Questions on a nanobody for a DUF2508 family protein

The target is a DUF2508 family protein, or possibly one domain of it: MKILLEKLEKLERAEELANRAEADYISEPENEEFEKIFDRAYQNEFAAYDDLAKYIVQITSGEIDEKAARKLIHTKRNELKSLLQA

The starting nanobody, numbered sequentially like the target, is: QVKLEESGGGSVQAGGSLRLSCAASGHISSIRSMGWFRQVPGKEREGVARIGTAMGSPWYADSVRDRFTISQDNAKNTVYLQMNSLKLEDTAIYYCTLTAGREGSPRRLYFVWGQGTQVTVSS

Here is the predicted structure of the unmutated complex.
């Protein structure tokens, strides 16, 4: 439970950074540096998603495969977060 | 290979409303976000609104906050922009945009732009 929460929090931080980088890109779309920063933030976000998904597969002993784990994170995040905080 | 089709543009008097739609088609594996930019002829493009599941809440430019609402239909890869209390300054070409991971290399971003739809606000 603690490790799952830590990985979820890492993902949420990566998402926030990517959202900020995207906002900068949106405000000045011809700025190549903003585009590069956004692309790197997205790579970090993707890695955090991948890491969390693989952990879910591990703790469920493969009952949830990697594709299903990513879908769970994507569609049921608030439910998962509520359970961890209870 | 990804195409964006905008609709819902047109002419309206100041204070009126319009609803833009944008549908994405083609091979799209992982959409991060969709949204709109707008451009007044002779000026730089500016971001208007953006929504994505990784974003806790939609993003809006300060100039449209509280007047525009973006929403999405994930089943149809479609986003909507409800534009209320329209002002003369909102007159522009509105471009739908999509940000997604590349098919085959999903760690790399892929940006798509629509052809644009004209919104004209008159007094």
């Amino acid at each position: 439970m603690k490790i799952l929460l830590e990985k979820l929090e890492k993902l949420e931080r990566a998402e926030e950074l990517a959202n900020r980088a995207e906002a900068d890109y949106i405000s000045e779309p011809e700025n190549e540096e903003f585009e590069k920063i956004f692309d790197r933030a997205y790579q970090n976000e993707f890695a955090a998603y991948d890491d969390l998904a693989k952990y879910i597969v591990q703790i469920t002993s493969g009952e949830i495969d990697e594709k299903a784990a990513r879908k769970l994170i994507h569609t049921k995040r608030n439910e998962l977060k509520s359970l961890l905080q209870a | 290979q990804v195409k964006l089709e905008e609709s819902g543009g047109g002419s309206v008097q100041a204070g009126g409303s319009l609803r833009l739609s944008c549908a994405a088609s083609g091979h799209i594996s992982s959409i991060r976000s969709m949204g709109w930019f707008r451009q007044v002829p002779g000026k730089e493009r500016e971001g208007v609104a953006r929504i994505g599941t990784a974003m806790g809440s939609p993003w809006y430019a300060d100039s449209v906050r509280d007047r525009f609402t973006i929403s999405q239909d994930n089943a149809k890869n479609t986003v909507y922009l409800q534009m209320n209390s329209l002002k003369l300054e909102d007159t522009a070409i509105y471009y739908c945009t999509l940000t997604a991971g590349r098919e085959g290399s999903p760690r790399r971003l892929y940006f798509v732009w629509g052809q644009g739809t004209q919104v004209t606000v008159s007094s």

All structures and changes in binding here are computed predictions, not measurements.

What would you anticipate from swapping R to Q at position 32, in the binder's CDR1? A predicted decline. The swap removes a positive charge, but neither version docks convincingly, so contacts cannot explain the result. The starting design remains the incumbent, the best so far.

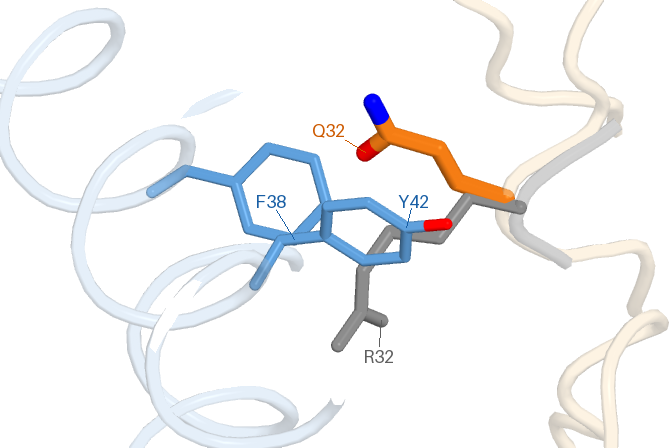
R to Q at position 32 near target F38 and Y42, with the old binder overlaid on the new pose (old side chain gray, new orange, target blue). Throughout, dashed lines are the polar contacts of just the one model drawn; the text goes by what most predictions agree on, which may be fewer bonds.

Does binding survive R to K at positions 50 (CDR2) and 107 (CDR3) intact? No, it is predicted to weaken. Lysine keeps the charge with fewer hydrogen-bond donors, but without a reliable pose the cause stays open.

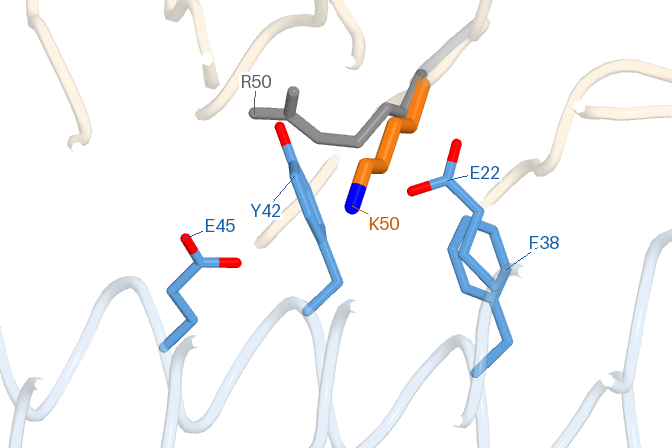
R to K at position 50, overlaid near target E22, F38, Y42 and E45.

Where does the mutant with T to A at position 53, in CDR2, stand? About level with the incumbent in predicted binding. Trimming the side chain leaves the pose uncertain, and the swap is not kept.

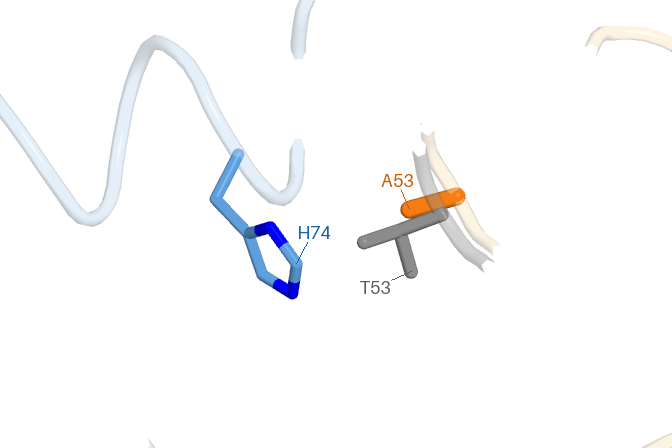
T to A at position 53, with target H74.

How would you rate R to F at position 32, S to G at 33 and P to W at 106? Most likely harmful to predicted binding. Adding aromatic rings to CDR1 and CDR3 brings no settled pose, and no single swap can be blamed.

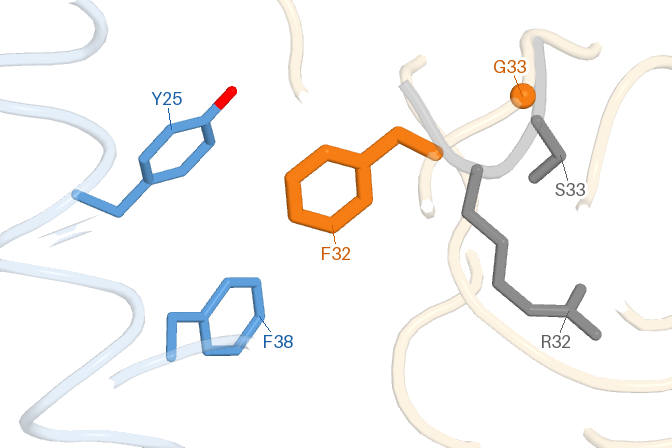
R to F at position 32 and S to G at 33, overlaid near target Y25 and F38.

Do S to T at position 33, T to I at 53 and R to L at 108 favour or disfavour binding? They favour it, as modelled, and all enter the incumbent. A credible pose appears, with binder T33 hydrogen-bonding to and resting against target E22. Binder L108 grazes target E35, while the new I53 makes no lasting contact. The credit belongs to the set.

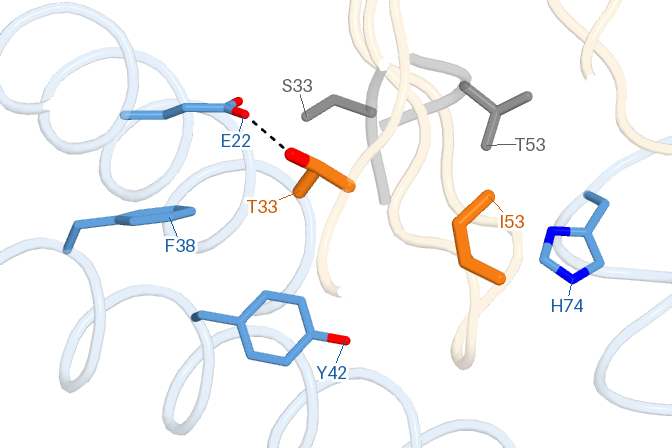
S to T at position 33 and T to I at 53, with target E22, F38, Y42 and H74.

Do I to V at position 31, L to R at 109 and F to Y at 111 enhance binding? No, predicted binding falls sharply and the pose becomes unreliable. Binder I31 has no steady contact to lose, but in CDR3, L109 lies against target Y25, E35 and F38, and F111 against target Y25 and I26. Polar groups may suit this largely hydrophobic patch poorly.

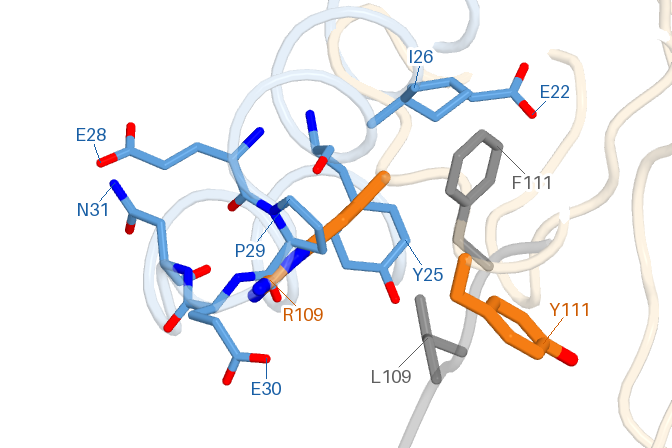
L to R at position 109 and F to Y at 111, overlaid on the earlier pose near target Y25, I26 and P29.

What would you expect from S to R at position 57 and T to I at 99? A predicted improvement, and both are kept. In CDR2, serine only skims the target, whereas arginine reaches a salt bridge with target E45, hydrogen-bonds to N19 and lies against E15. In CDR3, isoleucine adds target Y25 to threonine's contacts with E22, I26 and F38. Binder A54 also gains target F46. Matching charge and added hydrophobic contact could both contribute.

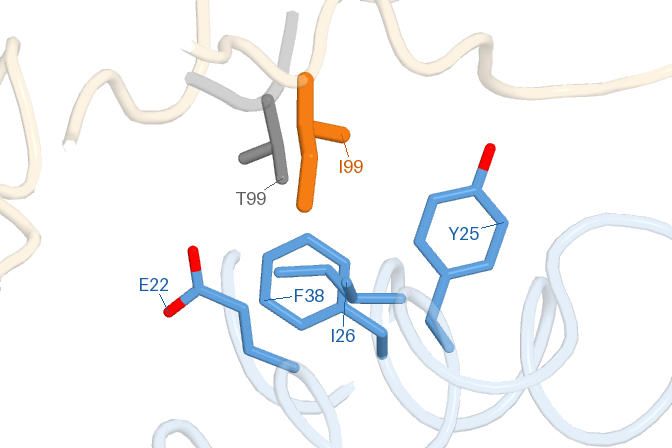
T to I at position 99, with target E22, Y25, I26 and F38.

Does binding withstand I to P at position 99 and F to L at 111? No, it is predicted to weaken greatly, with no dependable pose. Both original residues touch target Y25 and I26. Proline may distort the start of CDR3, though this mutant cannot separate the swaps.

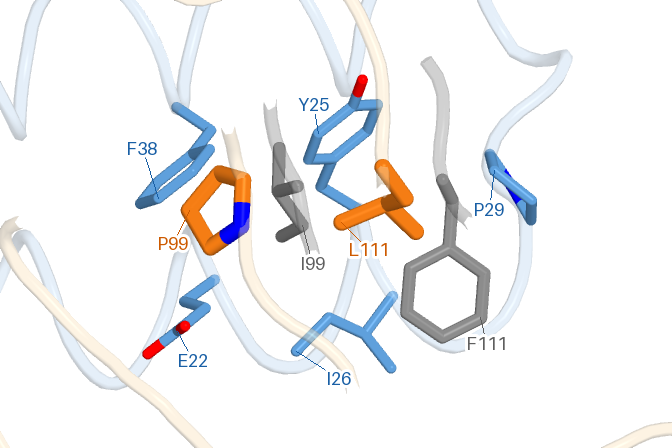
I to P at position 99 and F to L at 111, with target Y25, I26, P29 and F38.

Where does F to L at position 111 stand on its own? Ahead in predicted binding, so it joins the incumbent. Leucine keeps target I26 and trades Y25 for P29. Binder R32 gains a salt bridge with target D39, and binder W113 meets target I26. The smaller side chain may let the surfaces settle together, which points to proline as the previous mutant's problem.

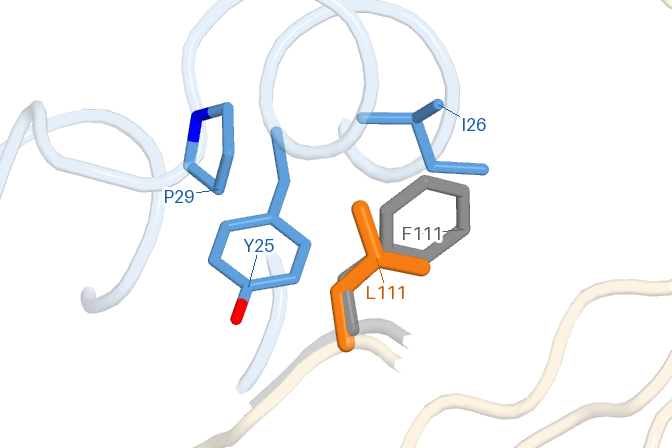
F to L at position 111, with target Y25, I26 and P29.

How would you rate L to F at position 108, L to D at 109 and Y to W at 110? Very harmful, the prediction says, leaving no trustworthy pose. Both binder leucines make backbone hydrogen bonds to target E35 and touch D39, while binder Y110 just brushes target Y25. An aspartate beside those acids plausibly repels them, though the bulkier rings may also interfere.

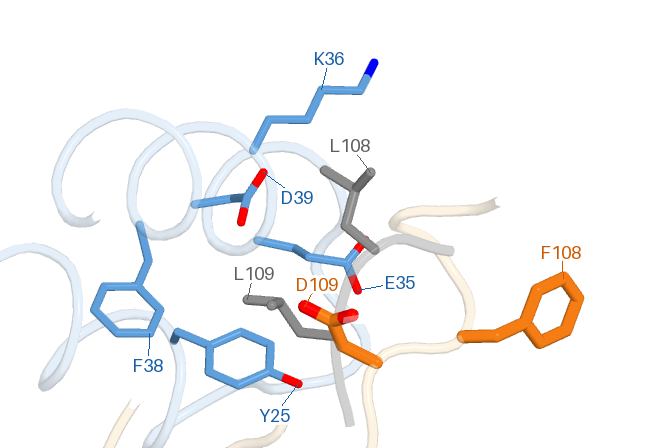
L to D at position 109 and L to F at 108, overlaid on the earlier pose near target E35, F38 and D39.

Does L to V at position 109 favour or disfavour binding? It strongly disfavours predicted binding. Leucine touches target Y25, E35, F38 and D39, with a backbone hydrogen bond to E35. Valine touches only target I26, in a different pose. Being shorter and branched next to the backbone, it probably cannot fill leucine's place.

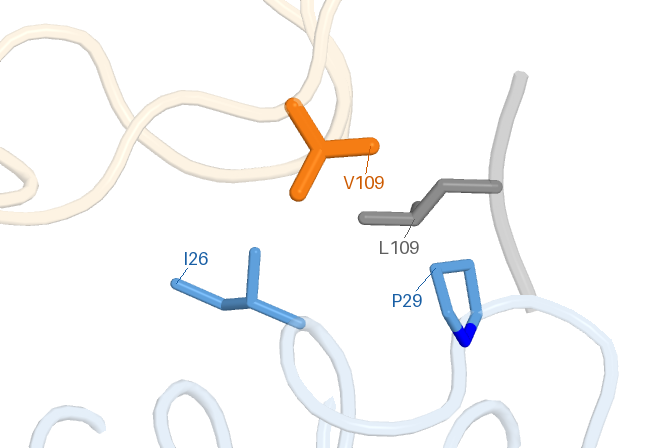
L to V at position 109, overlaid on the new pose near target I26 and P29.

Do R to Y at position 50, L to I at 108 and L to I at 111 enhance binding? No, they greatly reduce it in the model. Tyrosine still touches target E22 but loses arginine's salt bridge. Binder I108 gives up target K36, D39 and the hydrogen bond to E35, and binder I111 exchanges target I26 for Y25. Any of these could matter.

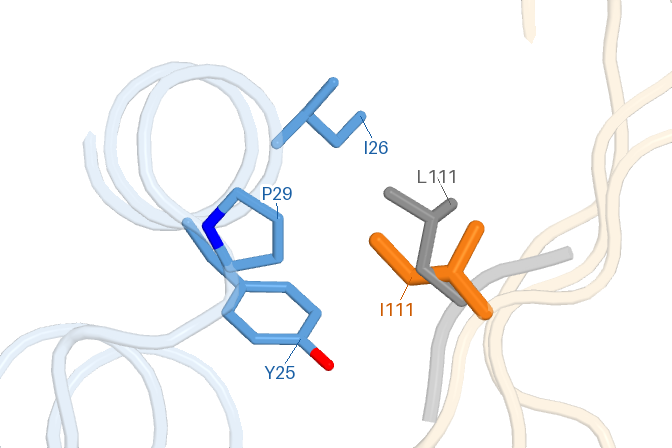
L to I at position 111, with target Y25, I26 and P29.

What would you anticipate from T to P at position 33? A steep predicted decline, with docking now uncertain. Threonine touches target E22 and Y42 and hydrogen-bonds to E22. Proline cannot donate that bond and constrains the backbone, either of which could unseat CDR1.

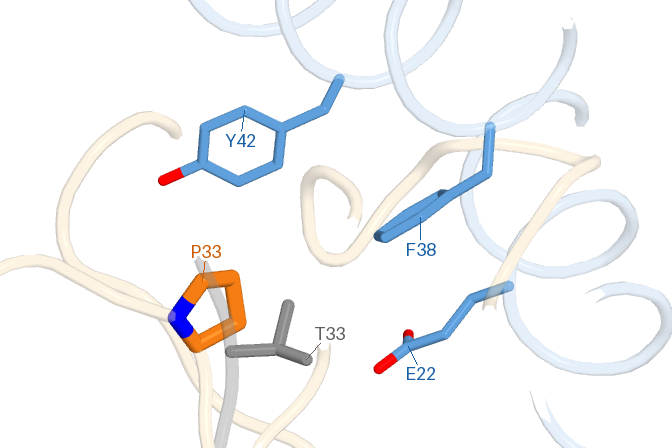
T to P at position 33, overlaid on the earlier pose near target E22, F38 and Y42.

Does binding survive G to F at position 52, in CDR2? Yes, it is predicted to improve greatly, making this the incumbent. Glycine has no stable contact, whereas the ring sits against target A18 and Y42. Binder I53 and A54 gain backbone hydrogen bonds to target Y42, and A54 also nestles against it. The ring seems to fill empty space and steady the loop.

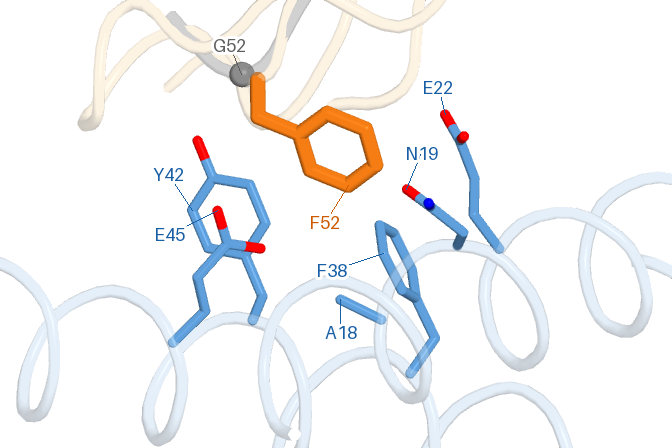
G to F at position 52, with target A18, N19, E22 and Y42.

Where does the mutant with I to H at position 53 and L to V at 109 stand? Far behind in predicted binding, without a convincing pose. The original residues make backbone hydrogen bonds to target Y42 and E35, respectively. Valine's earlier showing could account for the drop, so histidine's effect is unknown.

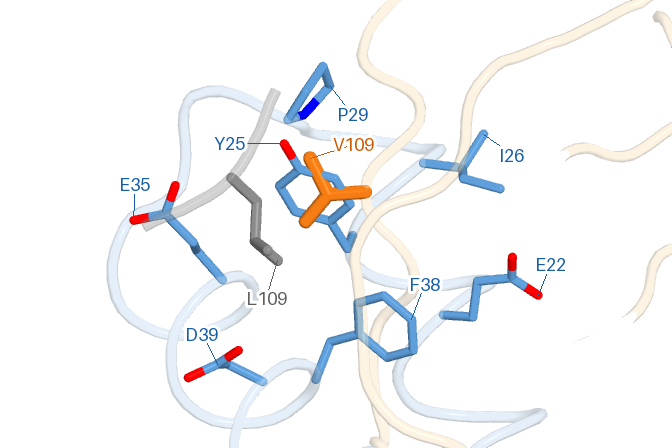
L to V at position 109, overlaid on the earlier pose near target Y25, E35 and F38.

How would you rate I to F at position 53? Most likely neutral for predicted binding, so isoleucine stays. Both residues hydrogen-bond to target Y42 through the backbone, which may be why the side chain matters little.

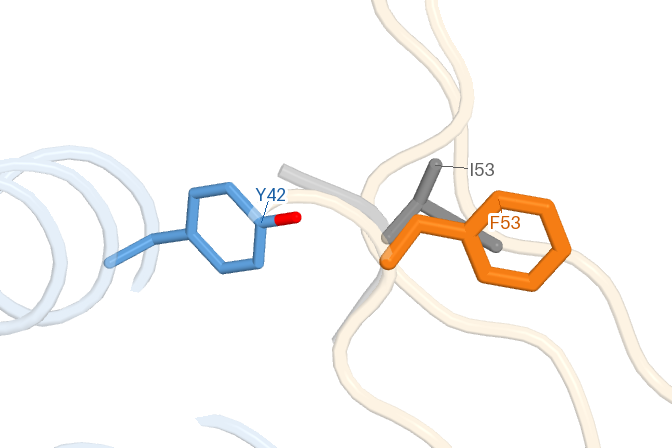
I to F at position 53, with target Y42.

Do G to S at position 56 and L to I at 109 favour or disfavour binding? They heavily disfavour it, as computed. Serine loses glycine's faint contact with target H74. Isoleucine, like valine, ends up on target I26 instead of Y25, E35 and F38, and backbone bonds from binder R32, I53 and A54 to target Y42 vanish. Branching near the backbone is again a suspect, though serine may contribute.

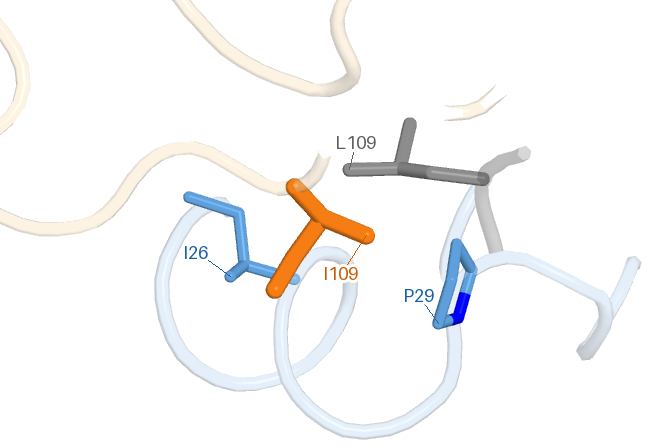
L to I at position 109, overlaid on the new pose near target I26 and P29.

Do R to Y at position 32 and L to M at 109 enhance binding? No, predicted binding drops a long way. Methionine preserves leucine's contacts, but tyrosine replaces the salt bridge to target D39 with a hydrogen bond. Binder positions 32, 53 and 54 also lose their backbone bonds to target Y42. That casts suspicion on tyrosine without clearing methionine.

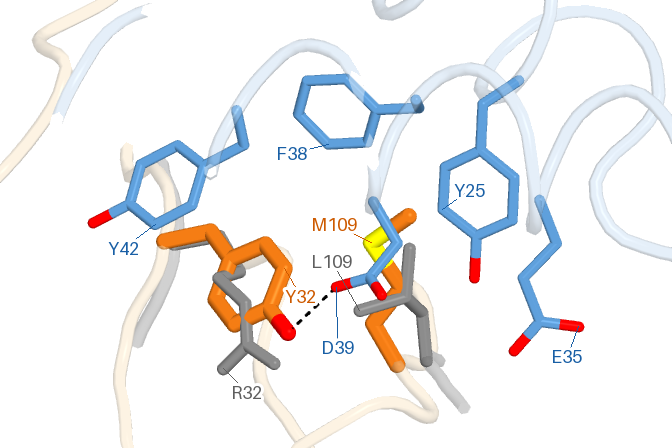
L to M at position 109 and R to Y at 32, with target Y25, E35, F38, D39 and Y42.

What would you expect from R to P at position 50, L to R at 109 and L to D at 111? A large predicted decline, with no reliable pose. Proline cannot form the salt bridge to target E22, and charges replace the leucines covering target Y25, F38, I26 and P29. Each is a plausible cause.

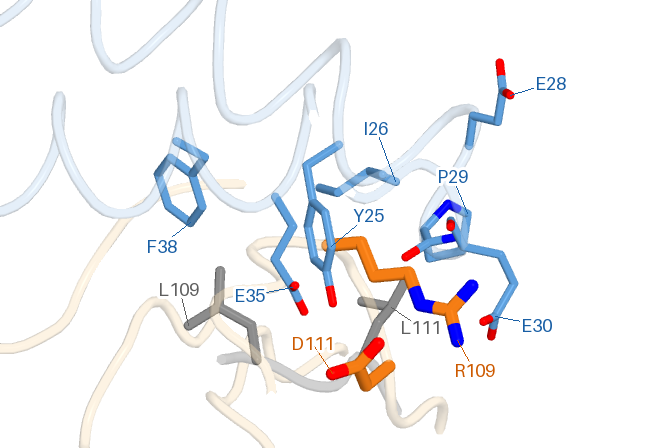
L to R at position 109 and L to D at 111, overlaid on the earlier pose near target Y25, I26, P29 and F38.

The best design carries T33, F52, I53, R57, I99, L108 and L111. It has a confidently modelled interface and is predicted to bind far better than the start: QVKLEESGGGSVQAGGSLRLSCAASGHISSIRTMGWFRQVPGKEREGVARIFIAMGRPWYADSVRDRFTISQDNAKNTVYLQMNSLKLEDTAIYYCTLIAGREGSPRLLYLVWGQGTQVTVSS

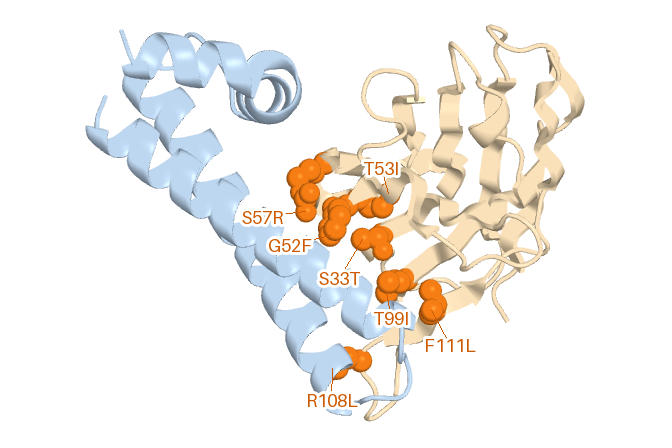
The final complex, with target pale blue, binder pale orange and side chains changed from the start as orange spheres.

What does this target want from a binder? The predictions favour hydrophobic cover for target Y25, I26, P29 and F38, supplied by binder I99, L109 and L111 with framework F37 and W113. They also favour a ring at binder position 52 against target A18 and Y42. Nearby, the binder's backbone at 32, 53 and 54 bonds to target Y42, and binder M55 lies against target F46 and Y49. Position 53 accepts isoleucine or phenylalanine.

The target's acids are met by binder arginines: R32 with D39, R50 with E22, R57 with E15 and E45, and R107 with E30 and E35. Binder T33 and the backbones of L108 and L109 add hydrogen bonds to target E22 and E35.

The predictions argue most directly against proline at binder position 33 and valine at 109. Mutants with several swaps also suggest avoiding proline at 99, isoleucine at 109, charges at 109 or 111, and loss of the arginines at 32 and 50.